# Mutating a nanobody against a DALR domain protein

The target is a DALR anticodon binding domain-containing protein from the zebra mussel, Dreissena polymorpha, possibly just one domain of it. The site is a mostly helical surface mixing aromatic and charged side chains.

Target sequence: MYNCARLATLFEHFQQAVLDGTYPDLPELEEVDFSMLKEEQEWELLFAYVATFPDLVKQTVEDFITAGSVAVSINTHKVCQMLGTLCRCLSSYYSRFHILGESRDHLYPQMFARLYLLKAVHQVMVNSLHLLGITPQNQL

Starting nanobody: QVQLQESGGGLVQAGGSLRLSCAVSGITFSFGARYWYRQAPGKQRELVAIIAYGGLSRYADSAKGRFTISRDNTKNTVYLQMDNLKPEDTAVYYCNALDGGDRYWGQGTQVTVSS

Folding the sequences together gives this model.
């Protein structure tokens, strides 16, 4: 819950900085250079959580259909376990790196790649909470 | 208990090939990514390659075009195919997995590339 609100706040701060003229607007996804994601924590967020999430959801749905009327309690542990490890990874990453950095042209490609990564992470967290029947908290 | 066992290391001449294997047992979260790291003498351990459950992979610059990571999810085994080996590739190679919020390492397998 807290990490969802933290990411939502980050995206609002970015949008405000765009409106203030501090940063250029976020480019289209196909224009972003994702090779700028060089940190191990960024690789873990992408490969352990974002890229893996569709397979986790597919397995959760298949177990639900097979198990019948008790599907929610049967499959929540994998989603909860994933969320727990994701939250720890995200907290470590967020504490070590300045996502919204200096307003300089050569720094924007990395900032954009990081923002798109964190948007994907946020979506994984929102979808996971919906699977668990929890409404994500965006603010206090 | 989570266990990782690397195998397939050894001595090879420059330009040669090796295939490393890592058998993973006791793991609860099977959808996690798998990693290969290496550590040369006197150097810090560095990431070589990562593979997601579905096969999406990425490589360190030093490994691109020469190394291939793959996994067999039915055997819970991860592989590193190393081609066109160079003396600079001499290191202990470690596989890695994440389970229950903890990262687990194998004991490593030595790769020695002679000129």
């Amino acid at each position: 819950m807290y990490n969802c609100a933290r990411l939502a706040t980050l995206f609002e701060h970015f949008q405000q900085a765009v409106l203030d003229g501090t940063y250029p607007d976020l480019p289209e996804l196909e224009e972003v250079d994702f090779s700028m994601l060089k940190e191990e924590q960024e690789w873990e967020l992408l490969f352990a959580y974002v890229a893996t999430f569709p397979d986790l959801v597919k397995q959760t749905v298949e177990d639900f259909i097979t198990a019948g009327s008790v599907a929610v309690s049967i499959n929540t542990h994998k989603v909860c376990q994933m969320l727990g490890t994701l939250c720890r990874c995200l907290s470590s990453y967020y504490s070590r790196f300045h996502i919204l950095g200096e307003s300089r042209d050569h720094l924007y490609p990395q900032m954009f790649a990081r923002l798109y990564l964190l948007k994907a992470v946020h979506q994984v967290m929102v979808n996971s909470l919906h699977l668990l029947g929890i409404t994500p908290q965006n603010q206090l | 208990q989570v266990q990782l066992q690397e195998s397939g290391g050894g001595l090879v001449q420059a330009g040669g090939s090796l295939r490393l294997s890592c058998a993973v047992s006791g793991i609860t979260f099977s959808f996690g990514a798998r990693y290969w790291y290496r550590q040369a003498p006197g150097k810090q351990r560095e990431l070589v390659a990562i593979i997601a459950y579905g096969g999406l992979s990425r490589y360190a610059d030093s490994a691109k075009g020469r190394f291939t990571i793959s996994r067999d999810n039915t055997k819970n085994t991860v592989y590193l195919q190393m081609d066109n080996l160079k003396p600079e590739d001499t290191a202990v190679y470690y596989c890695n997995a994440l389970d229950g919020g903890d990262r687990y390492w194998g004991q490593g397998t030595q790769v020695t590339v002679s000129s």

All structures and binding outcomes here came from computation rather than experiment. Numbering is sequential along each chain, not by an antibody scheme.

In the starting model, the binder's CDR2 lay against target W43 and F47, and its CDR1 reached target D55, L56 and Q59. Target E40 and E44 had polar partners in the framework and CDR3, respectively. Each mutant was made from, and compared with, the best design so far.

## R103D

R103D in CDR3 was predicted to impair binding severely. The arginine had formed a salt bridge with target E44, and the mutant had no reliable pose. Aspartate probably turned that attraction into repulsion.

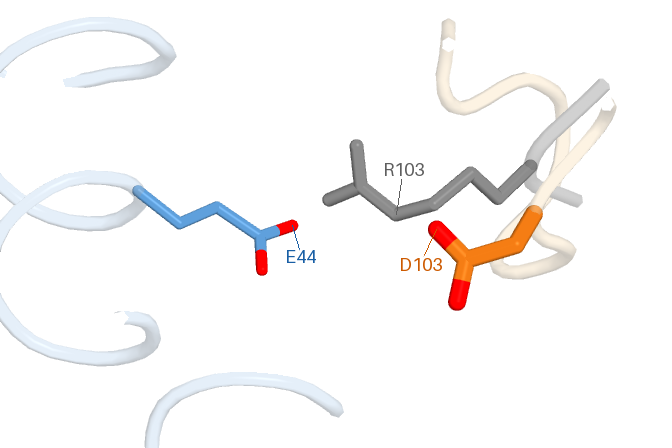
R103D near target E44, with the old side chain gray, the new one orange and target residues blue. Throughout, dashed lines are the polar contacts of just the one model drawn; the discussion ignores those that don't recur across predictions.

## Y35R

Y35R in CDR1 was expected to reduce affinity sharply. The tyrosine had only grazed target E44 and A48, and the mutant could not be placed confidently. Those light contacts do not explain the loss, but adding positive charge near E44 was evidently not enough.

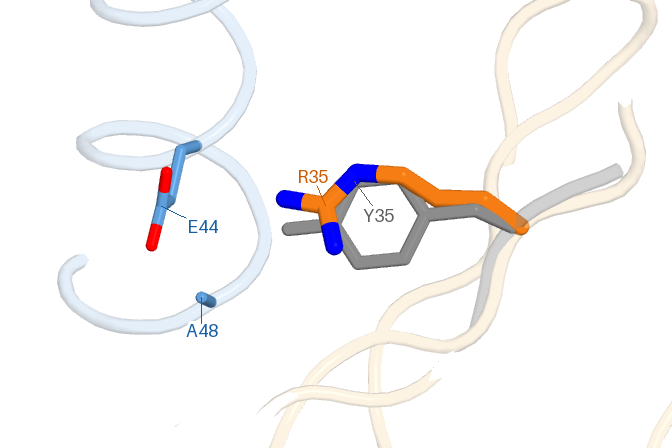
Y35R with target E44 and A48.

## L56V

L56V in CDR2 gave a poorer predicted binder, with an uncertain pose. The leucine had packed against target F47, and the shorter valine may not have reached the ring.

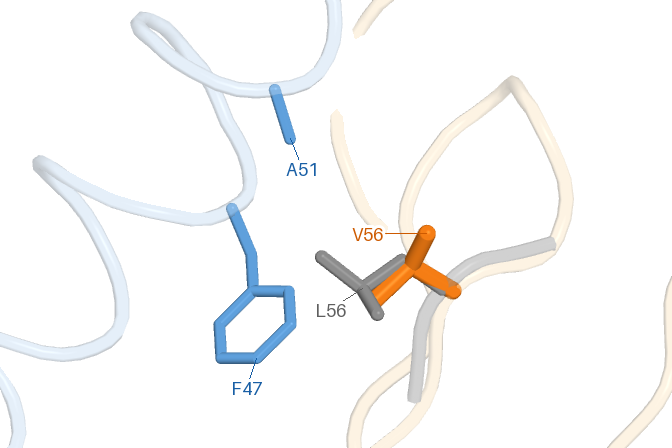
L56V with target F47 and A51.

## A52W and R58F

Together, A52W and R58F in CDR2 were predicted to impair binding greatly. Binder A52 had rested on target F47, and R58 on W43 and F47. No dependable pose emerged. Tryptophan may have overfilled an alanine-sized space, though neither mutation was tested alone.

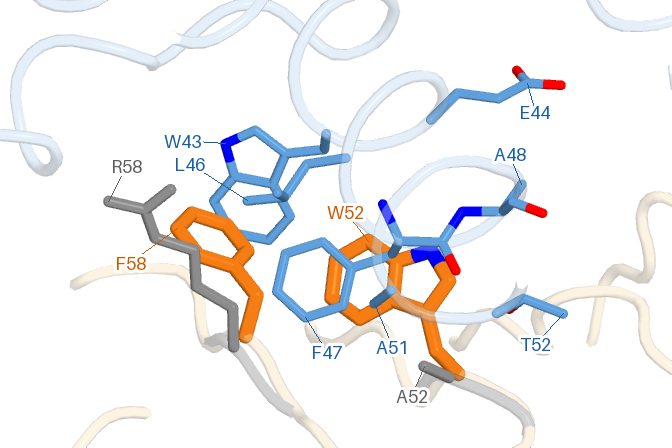
A52W and R58F laid onto the earlier pose, near target W43, F47 and A51.

## I50Y, L56W and L98I

Combining I50Y and L56W in CDR2 with L98I in CDR3 made a much poorer predicted binder, without a trustworthy pose. Binder I50 had packed on target W43 and F47, and binder L56 on F47, while L98 had brushed target E44, Y49 and T85. The larger rings plausibly crowded the aromatic patch.

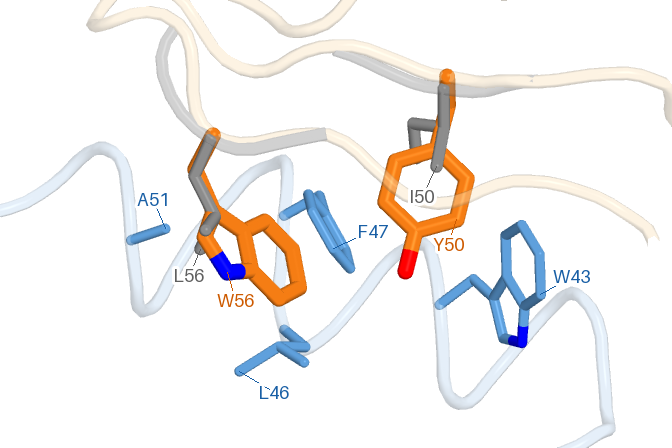
I50Y and L56W laid onto the earlier pose, with target W43, L46, F47 and A51.

## R58N and G101Y

R58N in CDR2 plus G101Y in CDR3 was expected to enhance affinity. Asparagine kept the packing on target W43 and F47. Where glycine had hardly touched target T85 and R88, tyrosine packed on G84, T85 and R88, with a backbone hydrogen bond to R88. Binder F29 also gained contact with target Q81. The added surface may have helped, but the mutations were not separated. This became the best design so far.

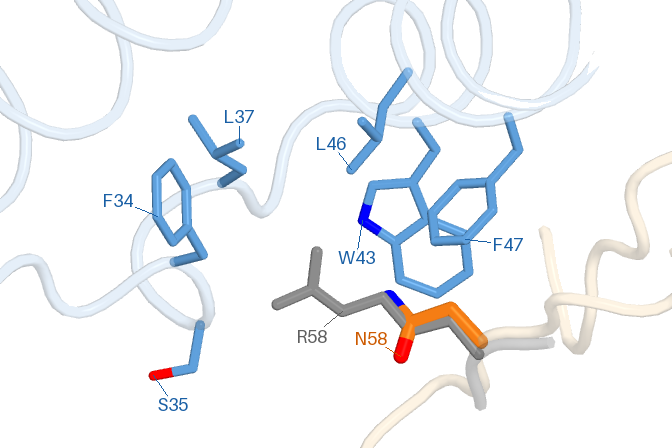
R58N with target W43, F47 and nearby residues.

## S57A, N58R and Y101D

S57A, N58R and Y101D gave a poorer predicted binder. Binder S57 had only skimmed target F47, N58 had packed on W43 and F47, and Y101 had covered the patch around target R88. With the new pose uncertain, the cause remained unclear.

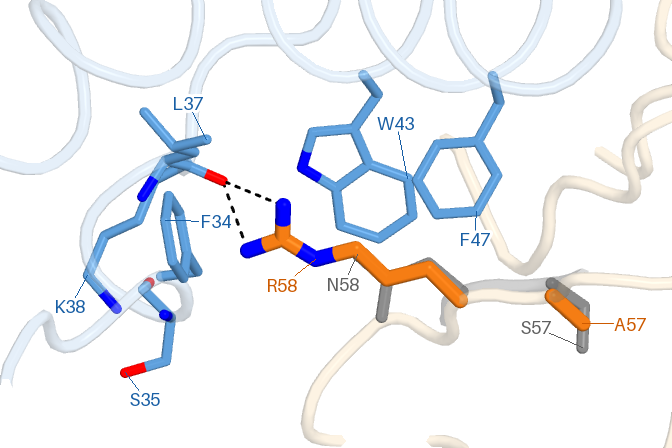
N58R and S57A near target K38, W43 and F47.

## S57N

S57N in CDR2 was predicted to impair binding. Both side chains barely met target F47, so the local contacts offered little explanation. Binder F29 lost its packing on target Q81, perhaps reflecting a small shift in the pose.

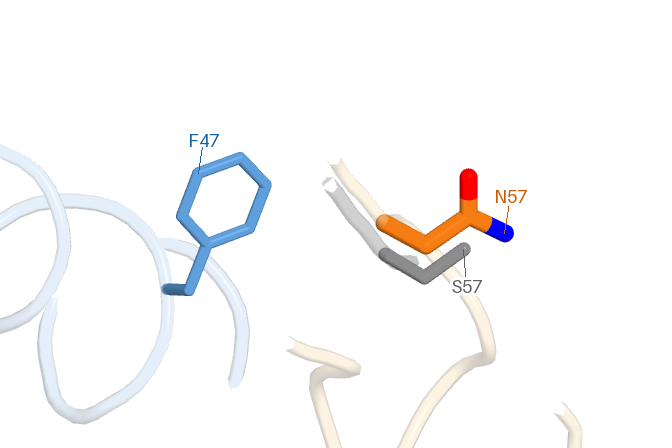
S57N beside target F47.

## I50L

I50L was expected to reduce affinity greatly, and it left no convincing pose. Isoleucine had packed on target W43 and F47. Leucine is the same size but branches farther from the backbone, so this result, alongside the earlier I50Y mutant, suggested that shape mattered here.

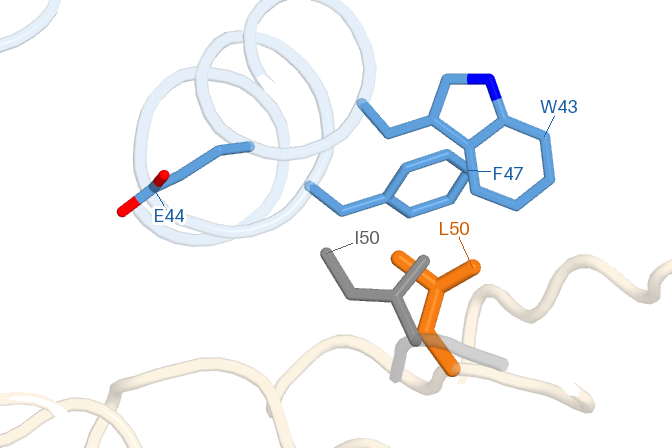
I50L with target W43, E44 and F47.

## N58R and G100L

N58R with G100L in CDR3 was a poorer predicted binder. Arginine kept the packing on target W43 and F47 and added hydrogen bonds to the backbone of target S35 and L37. Leucine packed on target Q81, which glycine had only brushed, along with T85. However, binder L98 lost its packing on T85, so the new contacts may have come at the cost of CDR3's fit.

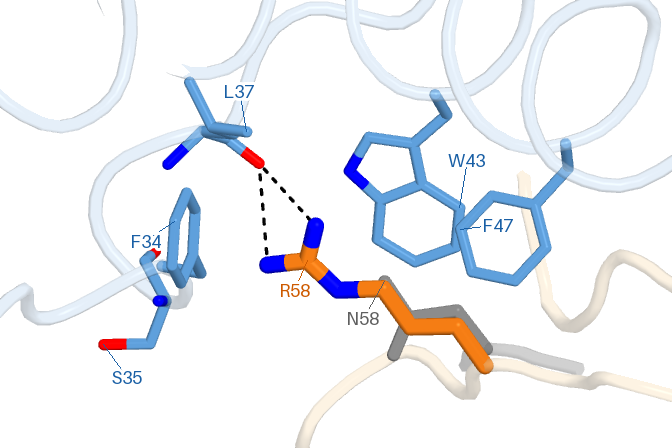
N58R with target F34, S35, L37, W43 and F47.

## F31M, N58Y and G100L

F31M, N58Y and G100L together were predicted to impair binding heavily, with no credible pose. F31 in CDR1 had packed on target D55, L56, Q59 and K78, N58 on target W43 and F47, and G100 had lain lightly by target Q81 and T85. G100L was shared with the previous mutant, but was never isolated.

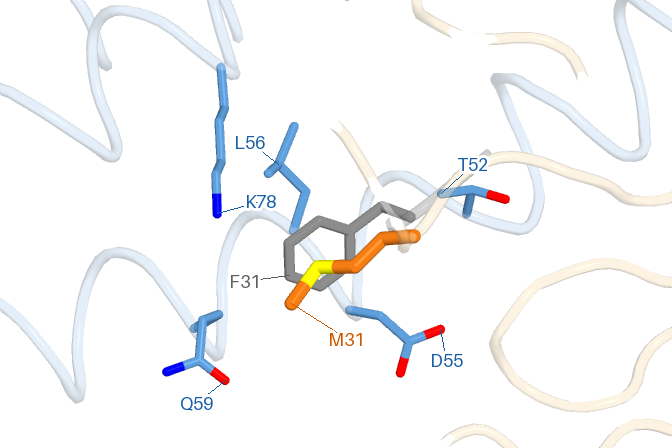
F31M laid onto the earlier pose, near target D55, L56, Q59 and K78.

## S57A and N58G

S57A with N58G left predicted binding about the same, and the pair was not kept. Alanine grazed target F47 as serine had, while glycine gave up most of asparagine's contact with target W43 and F47. Packing from binder position 58 therefore seemed dispensable.

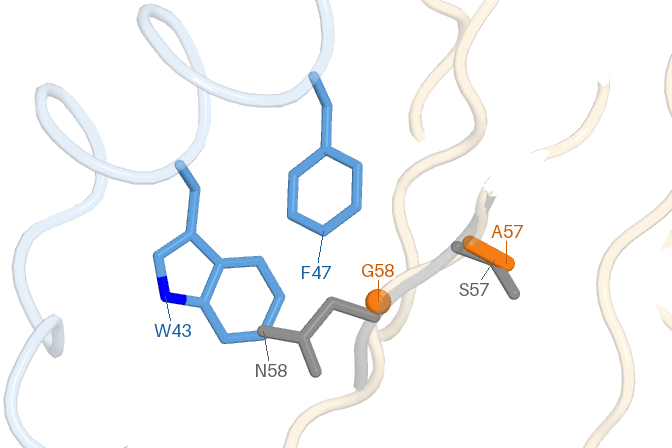
N58G and S57A with target W43 and F47.

## F31L, G54N and S57G

F31L in CDR1, with G54N and S57G in CDR2, gave a better predicted binder. Leucine still packed on target D55, L56 and Q59, though no longer on K78. G54 had barely reached target D55, whereas asparagine hydrogen-bonded to the backbone of target A51. Position 57 stayed marginal to target F47, and binder Y35 gained a hydrogen bond to target E44. The new bonds may have contributed, but no single mutation could be credited. All three were carried forward.

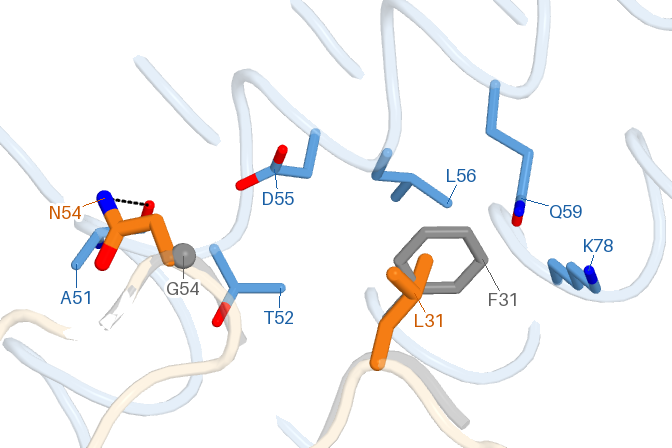
F31L and G54N near target A51, D55, L56 and Q59.

## Y101D

Y101D alone made no appreciable difference to predicted affinity. Tyrosine's packing on target G84, T85 and R88 and its backbone hydrogen bond gave way to a salt bridge with R88, while binder Y35 lost its bond to target E44. Charge pairing apparently offset the losses. Tyrosine was retained.

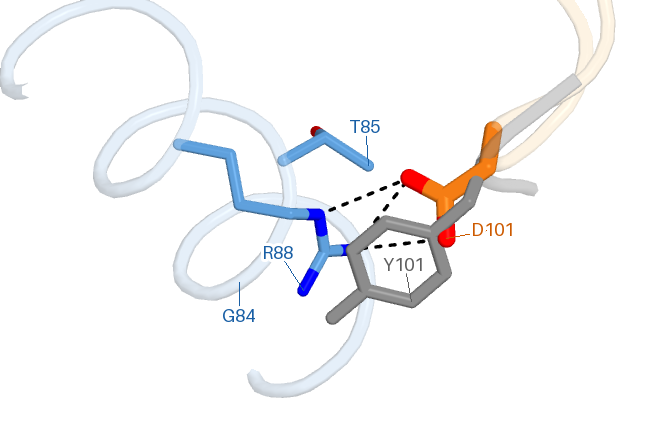
Y101D with target G84, T85 and R88.

## L31Y and G57S

L31Y with G57S was expected to reduce affinity substantially. Tyrosine kept contact with target D55 and Q59 but lost target L56, and serine stayed peripheral to F47. Binder F29 gained packing on target T52 and L56, but binder A52 came off target F47 and Y101 lost its backbone bond to target R88. Since earlier designs had accommodated S57 and F31, the tyrosine's hydroxyl may have displaced the binder.

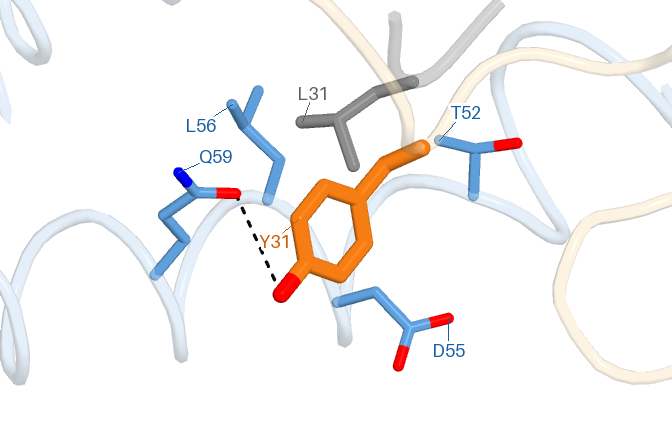
L31Y with target T52, D55, L56 and Q59.

## Y59E

Y59E in CDR2 was predicted to improve binding, and it was kept. Tyrosine and glutamate both barely touched target W43, so direct contacts did not explain the gain. Longer-range attraction to target K38 is one possibility.

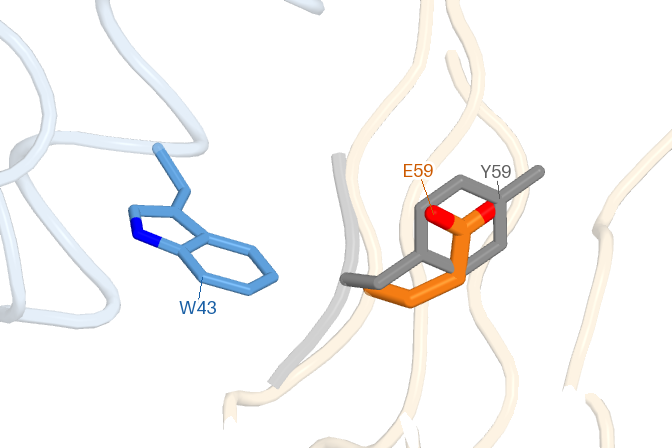
Y59E beside target W43.

## N54G, G57A and Y101D

N54G, G57A and Y101D made a poorer predicted binder. N54 by then only brushed target A51 and D55, and glycine brushed just D55. Position 57 again grazed target F47. Aspartate packed on target R88 and formed a salt bridge with it, but lost tyrosine's backbone bond and its packing on G84 and T85. Binder L98 also came off T85. Y101D had been neutral earlier, so the CDR2 mutations or the combination may have been responsible.

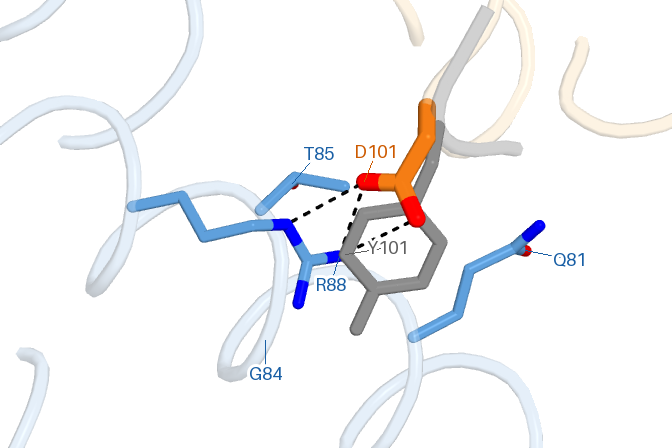
Y101D with target Q81, G84, T85 and R88.

## The final design

The best design overall carried F31L, G54N, S57G, R58N, Y59E and G101Y. It was a far better predicted binder than the start, although its modelled interface was only moderately confident.

Final nanobody: QVQLQESGGGLVQAGGSLRLSCAVSGITFSLGARYWYRQAPGKQRELVAIIAYNGLGNEADSAKGRFTISRDNTKNTVYLQMDNLKPEDTAVYYCNALDGYDRYWGQGTQVTVSS

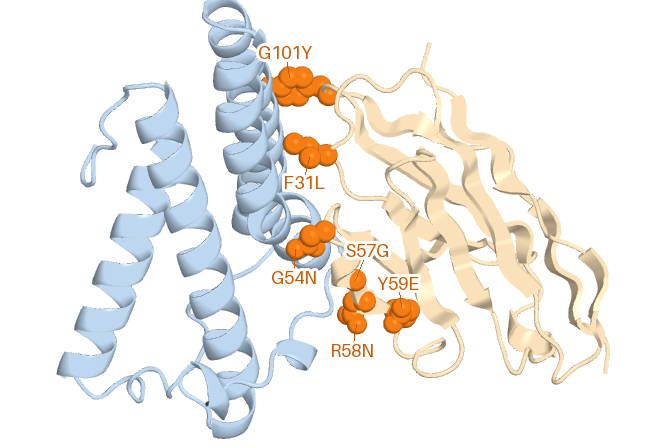
The final complex, with the target pale blue, the binder pale orange and side chains that differ from the start as orange spheres.

## What this target wants from a binder

The predictions favored compact hydrophobic side chains around target W43 and F47, supplied by binder L47, I50, A52 and L56. Binder L31 suited the patch at target D55, L56 and Q59, with binder Y53 also against D55.

Polar partners surrounded this packing in the final model. Binder R103 and Y35 met target E44, binder Y37 hydrogen-bonded to target E40, and binder D61 paired with target K38. Near target T85 and R88, the predictions favored keeping binder L98 in contact and placing tyrosine at 101, with aspartate an even trade in one background. They also preferred glutamate to tyrosine at binder position 59, while position 58 tolerated small residues.

The predictions argued against reversing the charge of binder R103, and against Y35R, S57N and even the conservative I50L and L56V. Less certainly, because these came in combinations, they disfavored G100L, L31Y and larger aromatic residues facing target W43 and F47.